Shaping a nanobody against a RelE/ParE family toxin

Our target was a type II toxin-antitoxin system toxin of the RelE/ParE family, from Desulfovibrionaceae: MKILYWVGDAKENLREFRGTVQDEAGTTLRKIQYGQTPVSACPLNNLAKGVTGVYELKIDHDKETYRVVYVAKLAKGVYVLHAFLKKSKSGIGIPPKDKDIILRRYKMARQHDGA

We started from this nanobody: QVQLVESGGGVVQAGGSLRLSCAASGSNISIKYAAWYRQAPGNVRRLVAAINTRKGKINYEDSVRGRFTISRDNAENTVSLQMNSLKPEDTAIYYCNVDVLLPETGIIVESWGQGTQVTVSS

The predicted pose of the binder on its target:
Amino acid sequence: MKILYWVGDAKENLREFRGTVQDEAGTTLRKIQYGQTPVSACPLNNLAKGVTGVYELKIDHDKETYRVVYVAKLAKGVYVLHAFLKKSKSGIGIPPKDKDIILRRYKMARQHDGA
Amino acid sequence: QVQLVESGGGVVQAGGSLRLSCAASGSNISIKYAAWYRQAPGNVRRLVAAINTRKGKINYEDSVRGRFTISRDNAENTVSLQMNSLKPEDTAIYYCNVDVLLPETGIIVESWGQGTQVTVSS
């Protein structure tokens, strides 16, 4: 079972979500720690050149969609980079401010991992 | 790695007080979130109190509000739960849960204590 790491305030952000969303995120992250790729996980291929292995979990609750972004291919474990609520159901892609957070924290995860 | 040492549990008469303590061991660490959970026999582990250092927000389970106080000592990396006006229904194993920042890396690691028994007799 891989170790779960949280980068920056990613865990604090997740804790502000509804309890049922927190429970689903925790259960799904545990499956990822066991090496699974959950059905709710989608790869994020367009973040930046050279950035690979980044996925987002989509967790729907009522009319809200919560996102949990992680990388699992690193040697030390699974790194959760960001957690946020996407306000629009019809929006495309990651909002620019959230993309910036993900990219910075990807670098922090790689540095911690030694990659 | 972060290890937690819980202390302060024991047996006390109803109406009495206990102070639980949870010390995080490890060099160059900072507690960013701390909580106490409890588990009575045959029940699920439930949140009792939590302190979130980013927002300074403290939450209590309704049944302990006004009787229990969670506090954090940054200098000692210690989290405490002052439990006053104890009732038999407070009897449970109490667990400390912390999120610890490793400042040089920006990484948070979660840790749990081993549990400490609190027994309130009438």

The site combined the target's strand residues L4 to V7 and Y79, loop residues M1, I3 and G8, and helical residues K11, R15, D23, T27, R30, M108 and H112. At the outset, the binder's CDR3 ran alongside the strand, making backbone hydrogen bonds to W6 and G8, while CDR1 and CDR2 met the helix carrying R15. Numbering is sequential along each chain, rather than by an antibody scheme. Every structure and binding effect here was computed, not measured.

The first design replaced K32 in CDR1 with glutamate. Predicted affinity for the target after K32E improved. Neither side chain touched the target steadily, so contacts did not explain the gain, though a negative charge may have better suited a face carrying K11 and R15. This became the current lead.

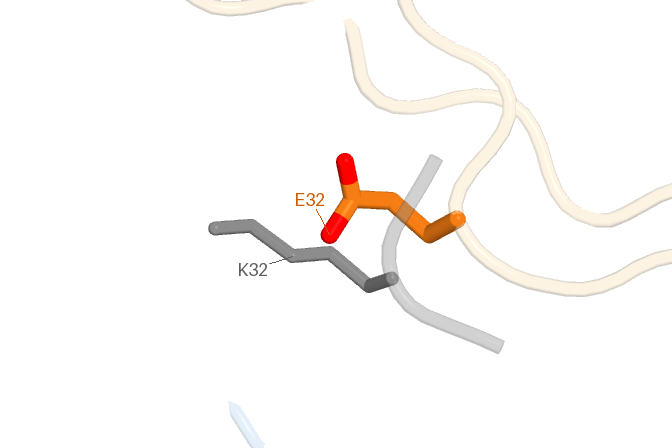
K32E is shown with the old side chain gray and the new one orange; target residues, blue in these close-ups, are too distant to appear here. Dashes in these pictures mark polar contacts in a single prediction; the text goes by what most predictions agree on, which may be fewer bonds.

Next came K55Y in CDR2, together with D99P and G106K in CDR3. Our model estimated that the trio greatly diminished binding, and it found no reliable pose. K55 had formed a salt bridge with the target's E16, D99 had paired with K11 and R15, and G106 had bonded to the G8 backbone. No single replacement could be blamed, and we kept none.

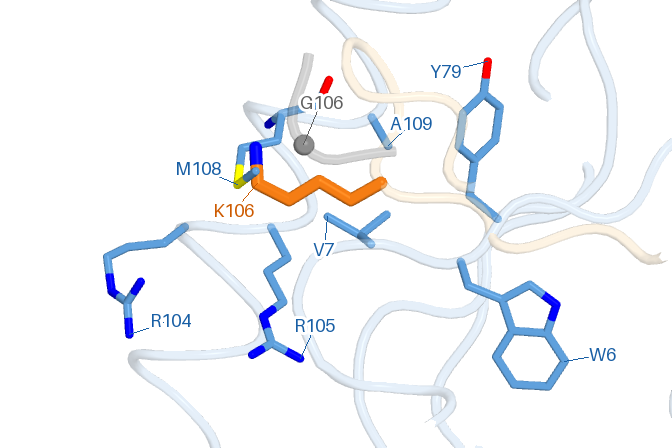
G106K is laid onto the earlier pose, near target residues including W6, V7, Y79 and M108.

The V109A change in CDR3 was predicted to help binding. Alanine still packed against the target's Y5, as valine had. The binder's E110 gained a backbone hydrogen bond to L4, and L102 settled against Y5 and H112, although T105 left H112 and I107 left Y79. The smaller side chain probably let the two strands pair more fully. This design took over as the current lead.

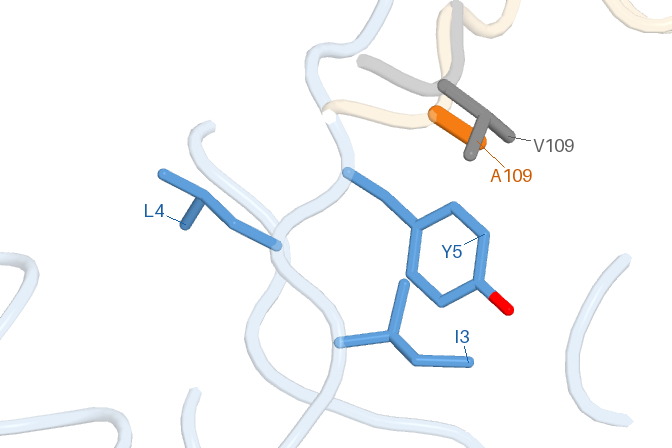
V109A is shown beside the target's I3, L4 and Y5.

After L102H, also in CDR3, computed affinity was reduced. Leucine had rested on the target's Y5 and H112, whereas histidine held no lasting contact, and the backbone bond to G8 disappeared. New contacts elsewhere, including a salt bridge from the binder's R54 to E12, did not compensate. A polar ring seemed a poor substitute here, so leucine stayed.

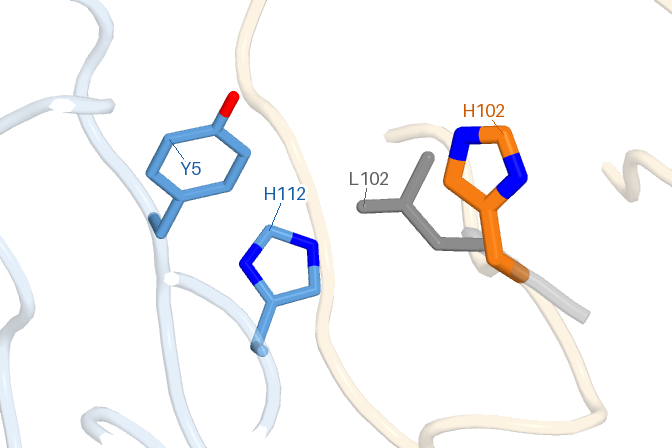
L102H is shown with the target's Y5 and H112.

We then had Y33A in CDR1, combined with N52Y and R54K in CDR2. Our model estimated that these boosted binding. Y33 had packed against the target's R15, which A33 only grazed, while the new Y52 packed there far more than N52 had. K54 brushed E12, where R54 had lacked a steady partner. A tyrosine ring, well suited to arginine's flat end, thus met R15 from a new position. Credit could not be divided, and all three entered the current lead.

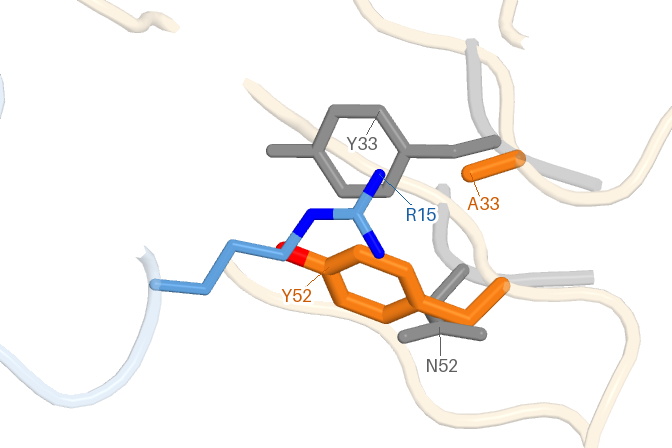
N52Y and Y33A are shown around the target's R15.

The L102F change was expected to hurt binding. Phenylalanine gave up leucine's packing on the target's Y5 and scarcely reached H112, and the backbone bond to G8 was again lost. Taken with histidine, this suggested that a branched aliphatic shape fitted better than a ring, polar or not. We retained leucine.

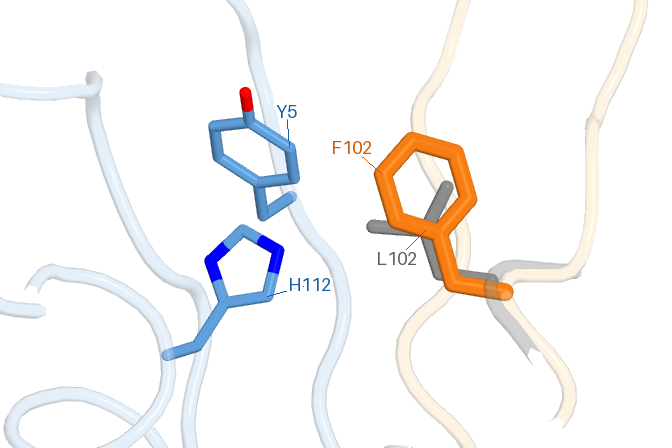
L102F is shown with the target's Y5 and H112.

Modelled affinity improved after D99N in CDR3. Aspartate had formed salt bridges with the target's K11 and R15, and the neutral asparagine only skimmed them. However, the binder's E32 now paired with R15, I108 packed on W6, and framework residue W112 packed on R30. Removing one acid may have freed R15 for another, allowing a better overall fit. This became the current lead.

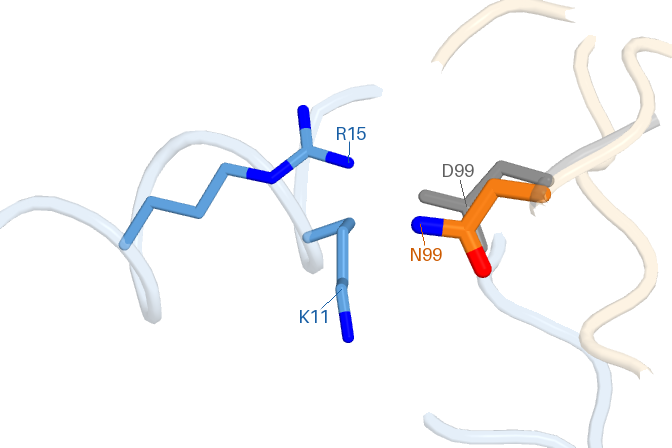
D99N is shown with the target's K11 and R15.

Our model estimated that E32F in CDR1 diminished binding. The salt bridge to the target's R15 vanished, and the nanobody adopted a different pose, with phenylalanine against Q111 and H112. The acid had plausibly helped to orient the binder, and we kept it.

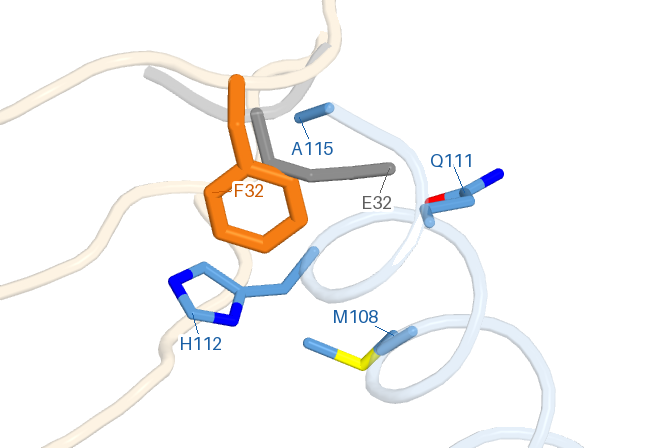
E32F is shown near the target's M108, Q111, H112 and A115, with the old binder laid onto the new pose.

The N99S change in CDR3 hurt predicted binding. Serine made a hydrogen bond to the target's K11, which asparagine had only brushed, and the binder's R46 gained packing on D23. These contacts did not account for the decline. Asparagine remained, a reminder that an added hydrogen bond need not improve a design.

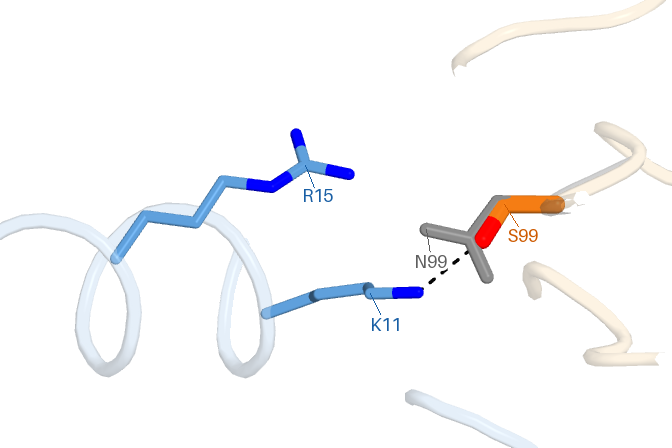
N99S is shown with the target's K11 and R15.

Predicted affinity after Y52D in CDR2 was sharply reduced. Tyrosine had packed on the target's R15, but aspartate found no steady partner despite its complementary charge. The E32 salt bridge and the backbone bond to G8 also went, although N99 gained a hydrogen bond to K11. R15 apparently needed a broad surface at this position, so tyrosine stayed.

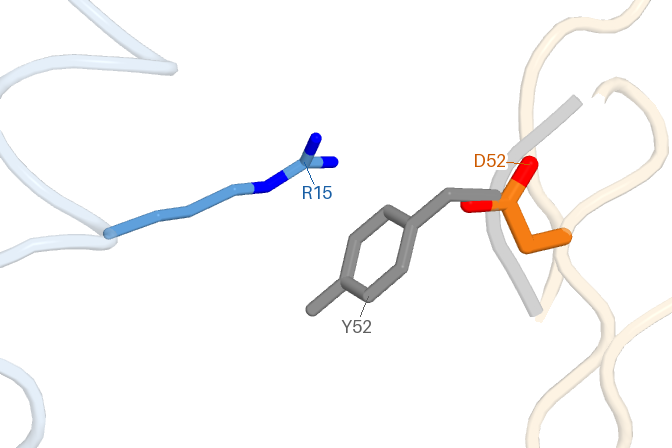
Y52D is shown with the target's R15.

Our model estimated that A33P in CDR1 greatly diminished binding. Alanine had lightly touched the target's R15, and proline lightly touched K11 instead. Framework contacts shifted too: Q1 left the target's I3, and Y37 and V44 took over from R45 against R30. Proline's constrained backbone may have disturbed how the nanobody sat, and we discarded it.

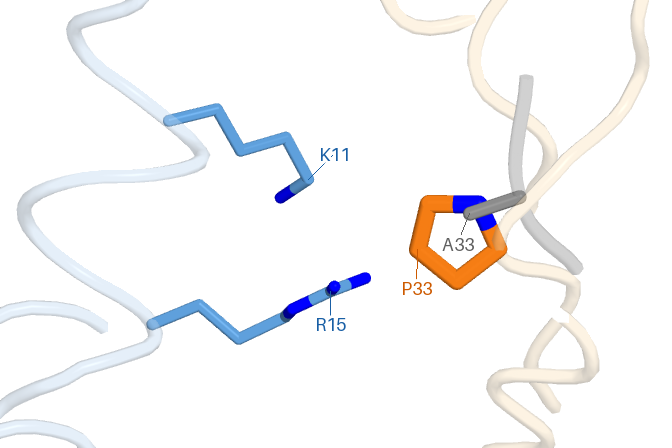
A33P is shown with the target's K11 and R15.

The I107L change in CDR3 was roughly neutral for predicted binding. Leucine kept isoleucine's packing on the target's Y5 and H112 and exchanged V7 for Y79. The binder's T105 displaced L102 on H112, R46 packed on D23, and the backbone bond to G8 was lost. This hydrophobic patch seemed to accept either isomer, and the current lead stood.

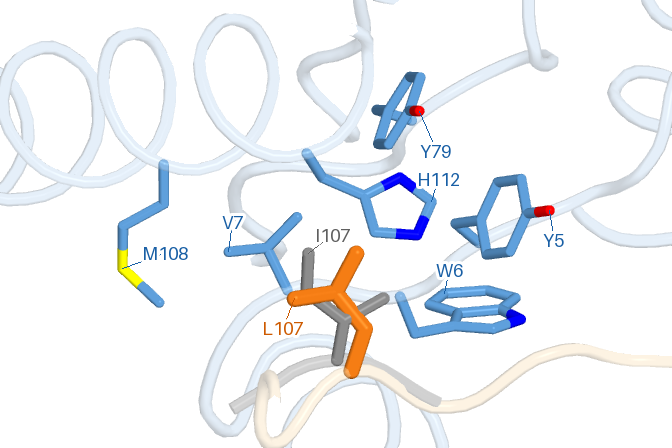
I107L is shown among the target's Y5, W6, V7, Y79, M108 and H112.

Computed affinity after T105W in CDR3 was essentially unchanged. Threonine had only grazed the target's M108 and H112, while tryptophan packed along Q111, H112 and A115. I107 gained Y79, but the binder's L102 lost both Y5 and H112. Gains and losses may have cancelled, and we kept threonine.

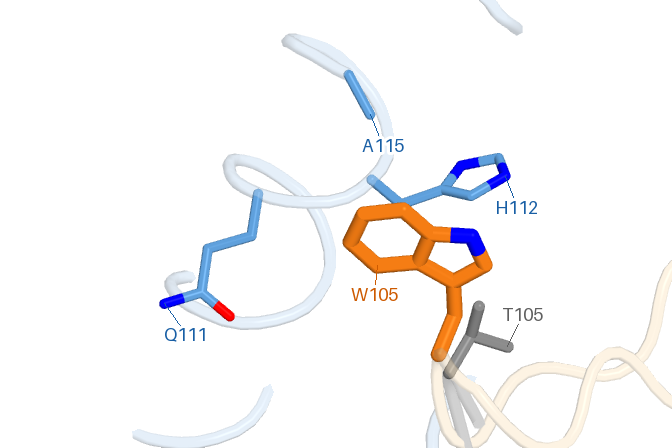
T105W is shown against the target's Q111, H112 and A115.

Our model estimated that E110W in CDR3 severely diminished binding, leaving no trustworthy pose. Glutamate had packed on the target's L4, bonded to its backbone, made a hydrogen bond to W6 and formed a salt bridge with K11. A bulky, uncharged ring presumably could not reproduce that network. The current lead was unchanged.

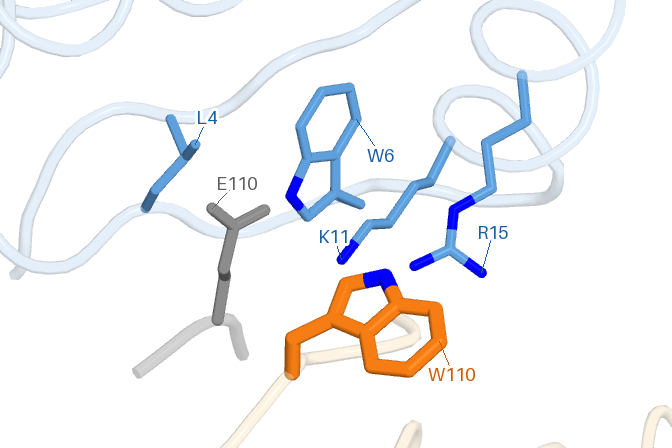
E110W is shown with the target's L4, W6, K11 and R15.

The A109Y change in CDR3 was predicted to hurt binding badly. Alanine had packed against the target's Y5, while the tyrosine variant could not be placed with confidence. Since alanine had also outperformed valine, space beside the strand was probably tight. Alanine stayed.

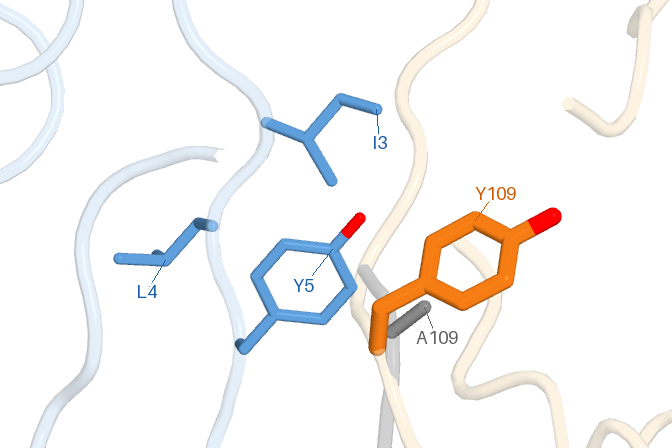
A109Y is laid onto the earlier pose, beside the target's I3, L4 and Y5.

After Y52N, which restored the original CDR2 residue, expected affinity fell steeply. Asparagine did not sustain tyrosine's packing on the target's R15. The E32 salt bridge was lost, along with I108's packing on W6 and W112's on R30. This single reversal showed how much the current lead depended on Y52, which we kept.

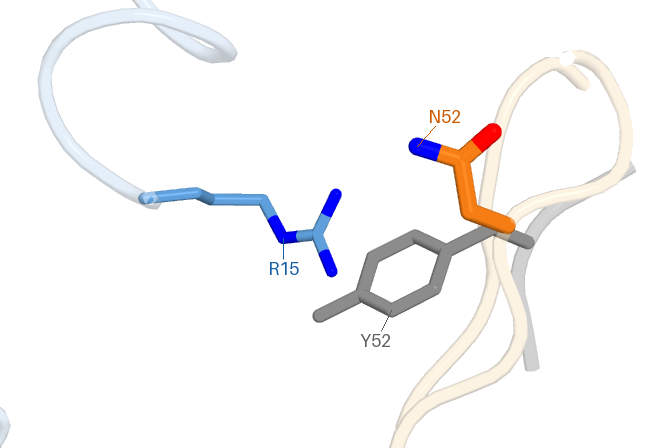
Y52N is shown with the target's R15.

Our model estimated that G106D in CDR3 did not appreciably change binding. Aspartate preserved glycine's backbone hydrogen bond to the target's G8 and added some packing there. The interaction apparently relied on the main chain and did not require glycine. With no clear gain, the current lead stood.

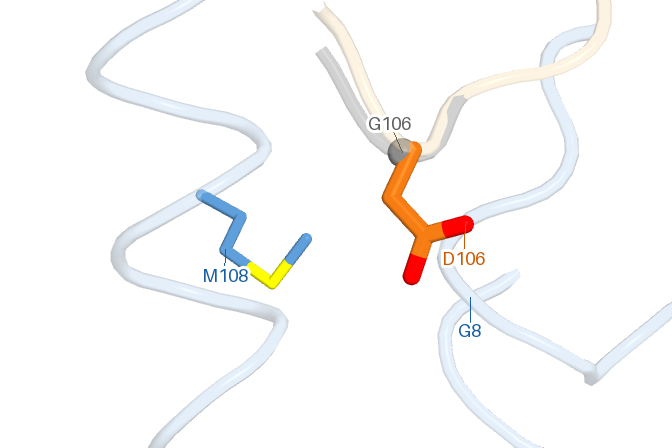
G106D is shown with the target's G8 and M108.

The E110M change in CDR3 greatly hurt predicted binding, and no dependable pose emerged. Methionine is close to glutamate in length, but cannot supply the salt bridge to the target's K11 and is a weak hydrogen-bond partner for W6. Alongside tryptophan, this pointed to a need for the carboxylate itself. We kept glutamate.

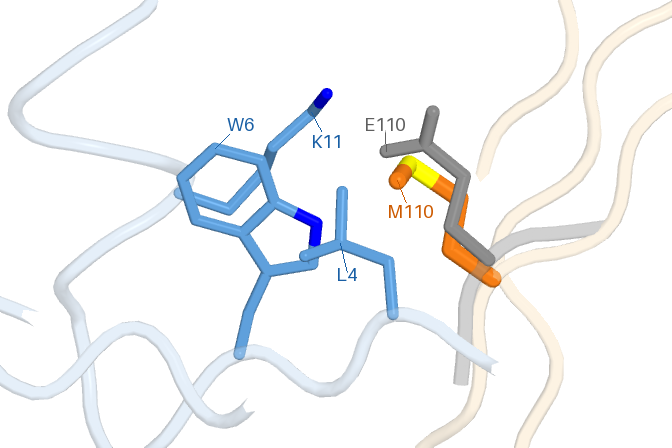
E110M is laid onto the earlier pose, with the target's L4, W6 and K11.

The best design overall carried K32E, Y33A, N52Y, R54K, D99N and V109A. It was predicted to bind far better than the start, with a confidently modelled interface. Its sequence was: QVQLVESGGGVVQAGGSLRLSCAASGSNISIEAAAWYRQAPGNVRRLVAAIYTKKGKINYEDSVRGRFTISRDNAENTVSLQMNSLKPEDTAIYYCNVNVLLPETGIIAESWGQGTQVTVSS

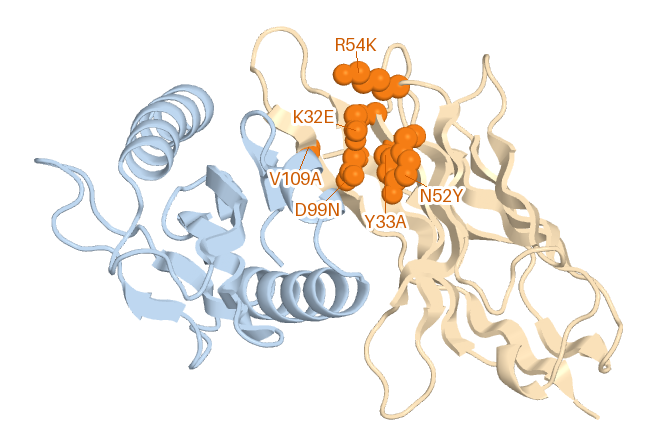
The final complex is shown with the target pale blue, the binder pale orange and the side chains that differ from the start as orange spheres.

For this target, the predictions favored a CDR3 paired with the exposed strand, through backbone bonds from binder positions 106, 108 and 110 to G8, W6 and L4. Within that loop, they favored leucine at 102 and a branched hydrophobic residue at 107 against the target's Y5 and H112, a small alanine at 109, and glutamate at 110 for W6 and K11. The target's R15 was best served by a tyrosine at binder position 52 and a glutamate at 32, with asparagine preferred to aspartate or serine at 99. Framework residues added contacts with I3, D23 and R30, while binder positions 105 and 106 tolerated tryptophan and aspartate respectively. The predictions argued against rings at 32, 102 and 109, proline at 33, short polar residues at 52, and hydrophobic replacements at 110.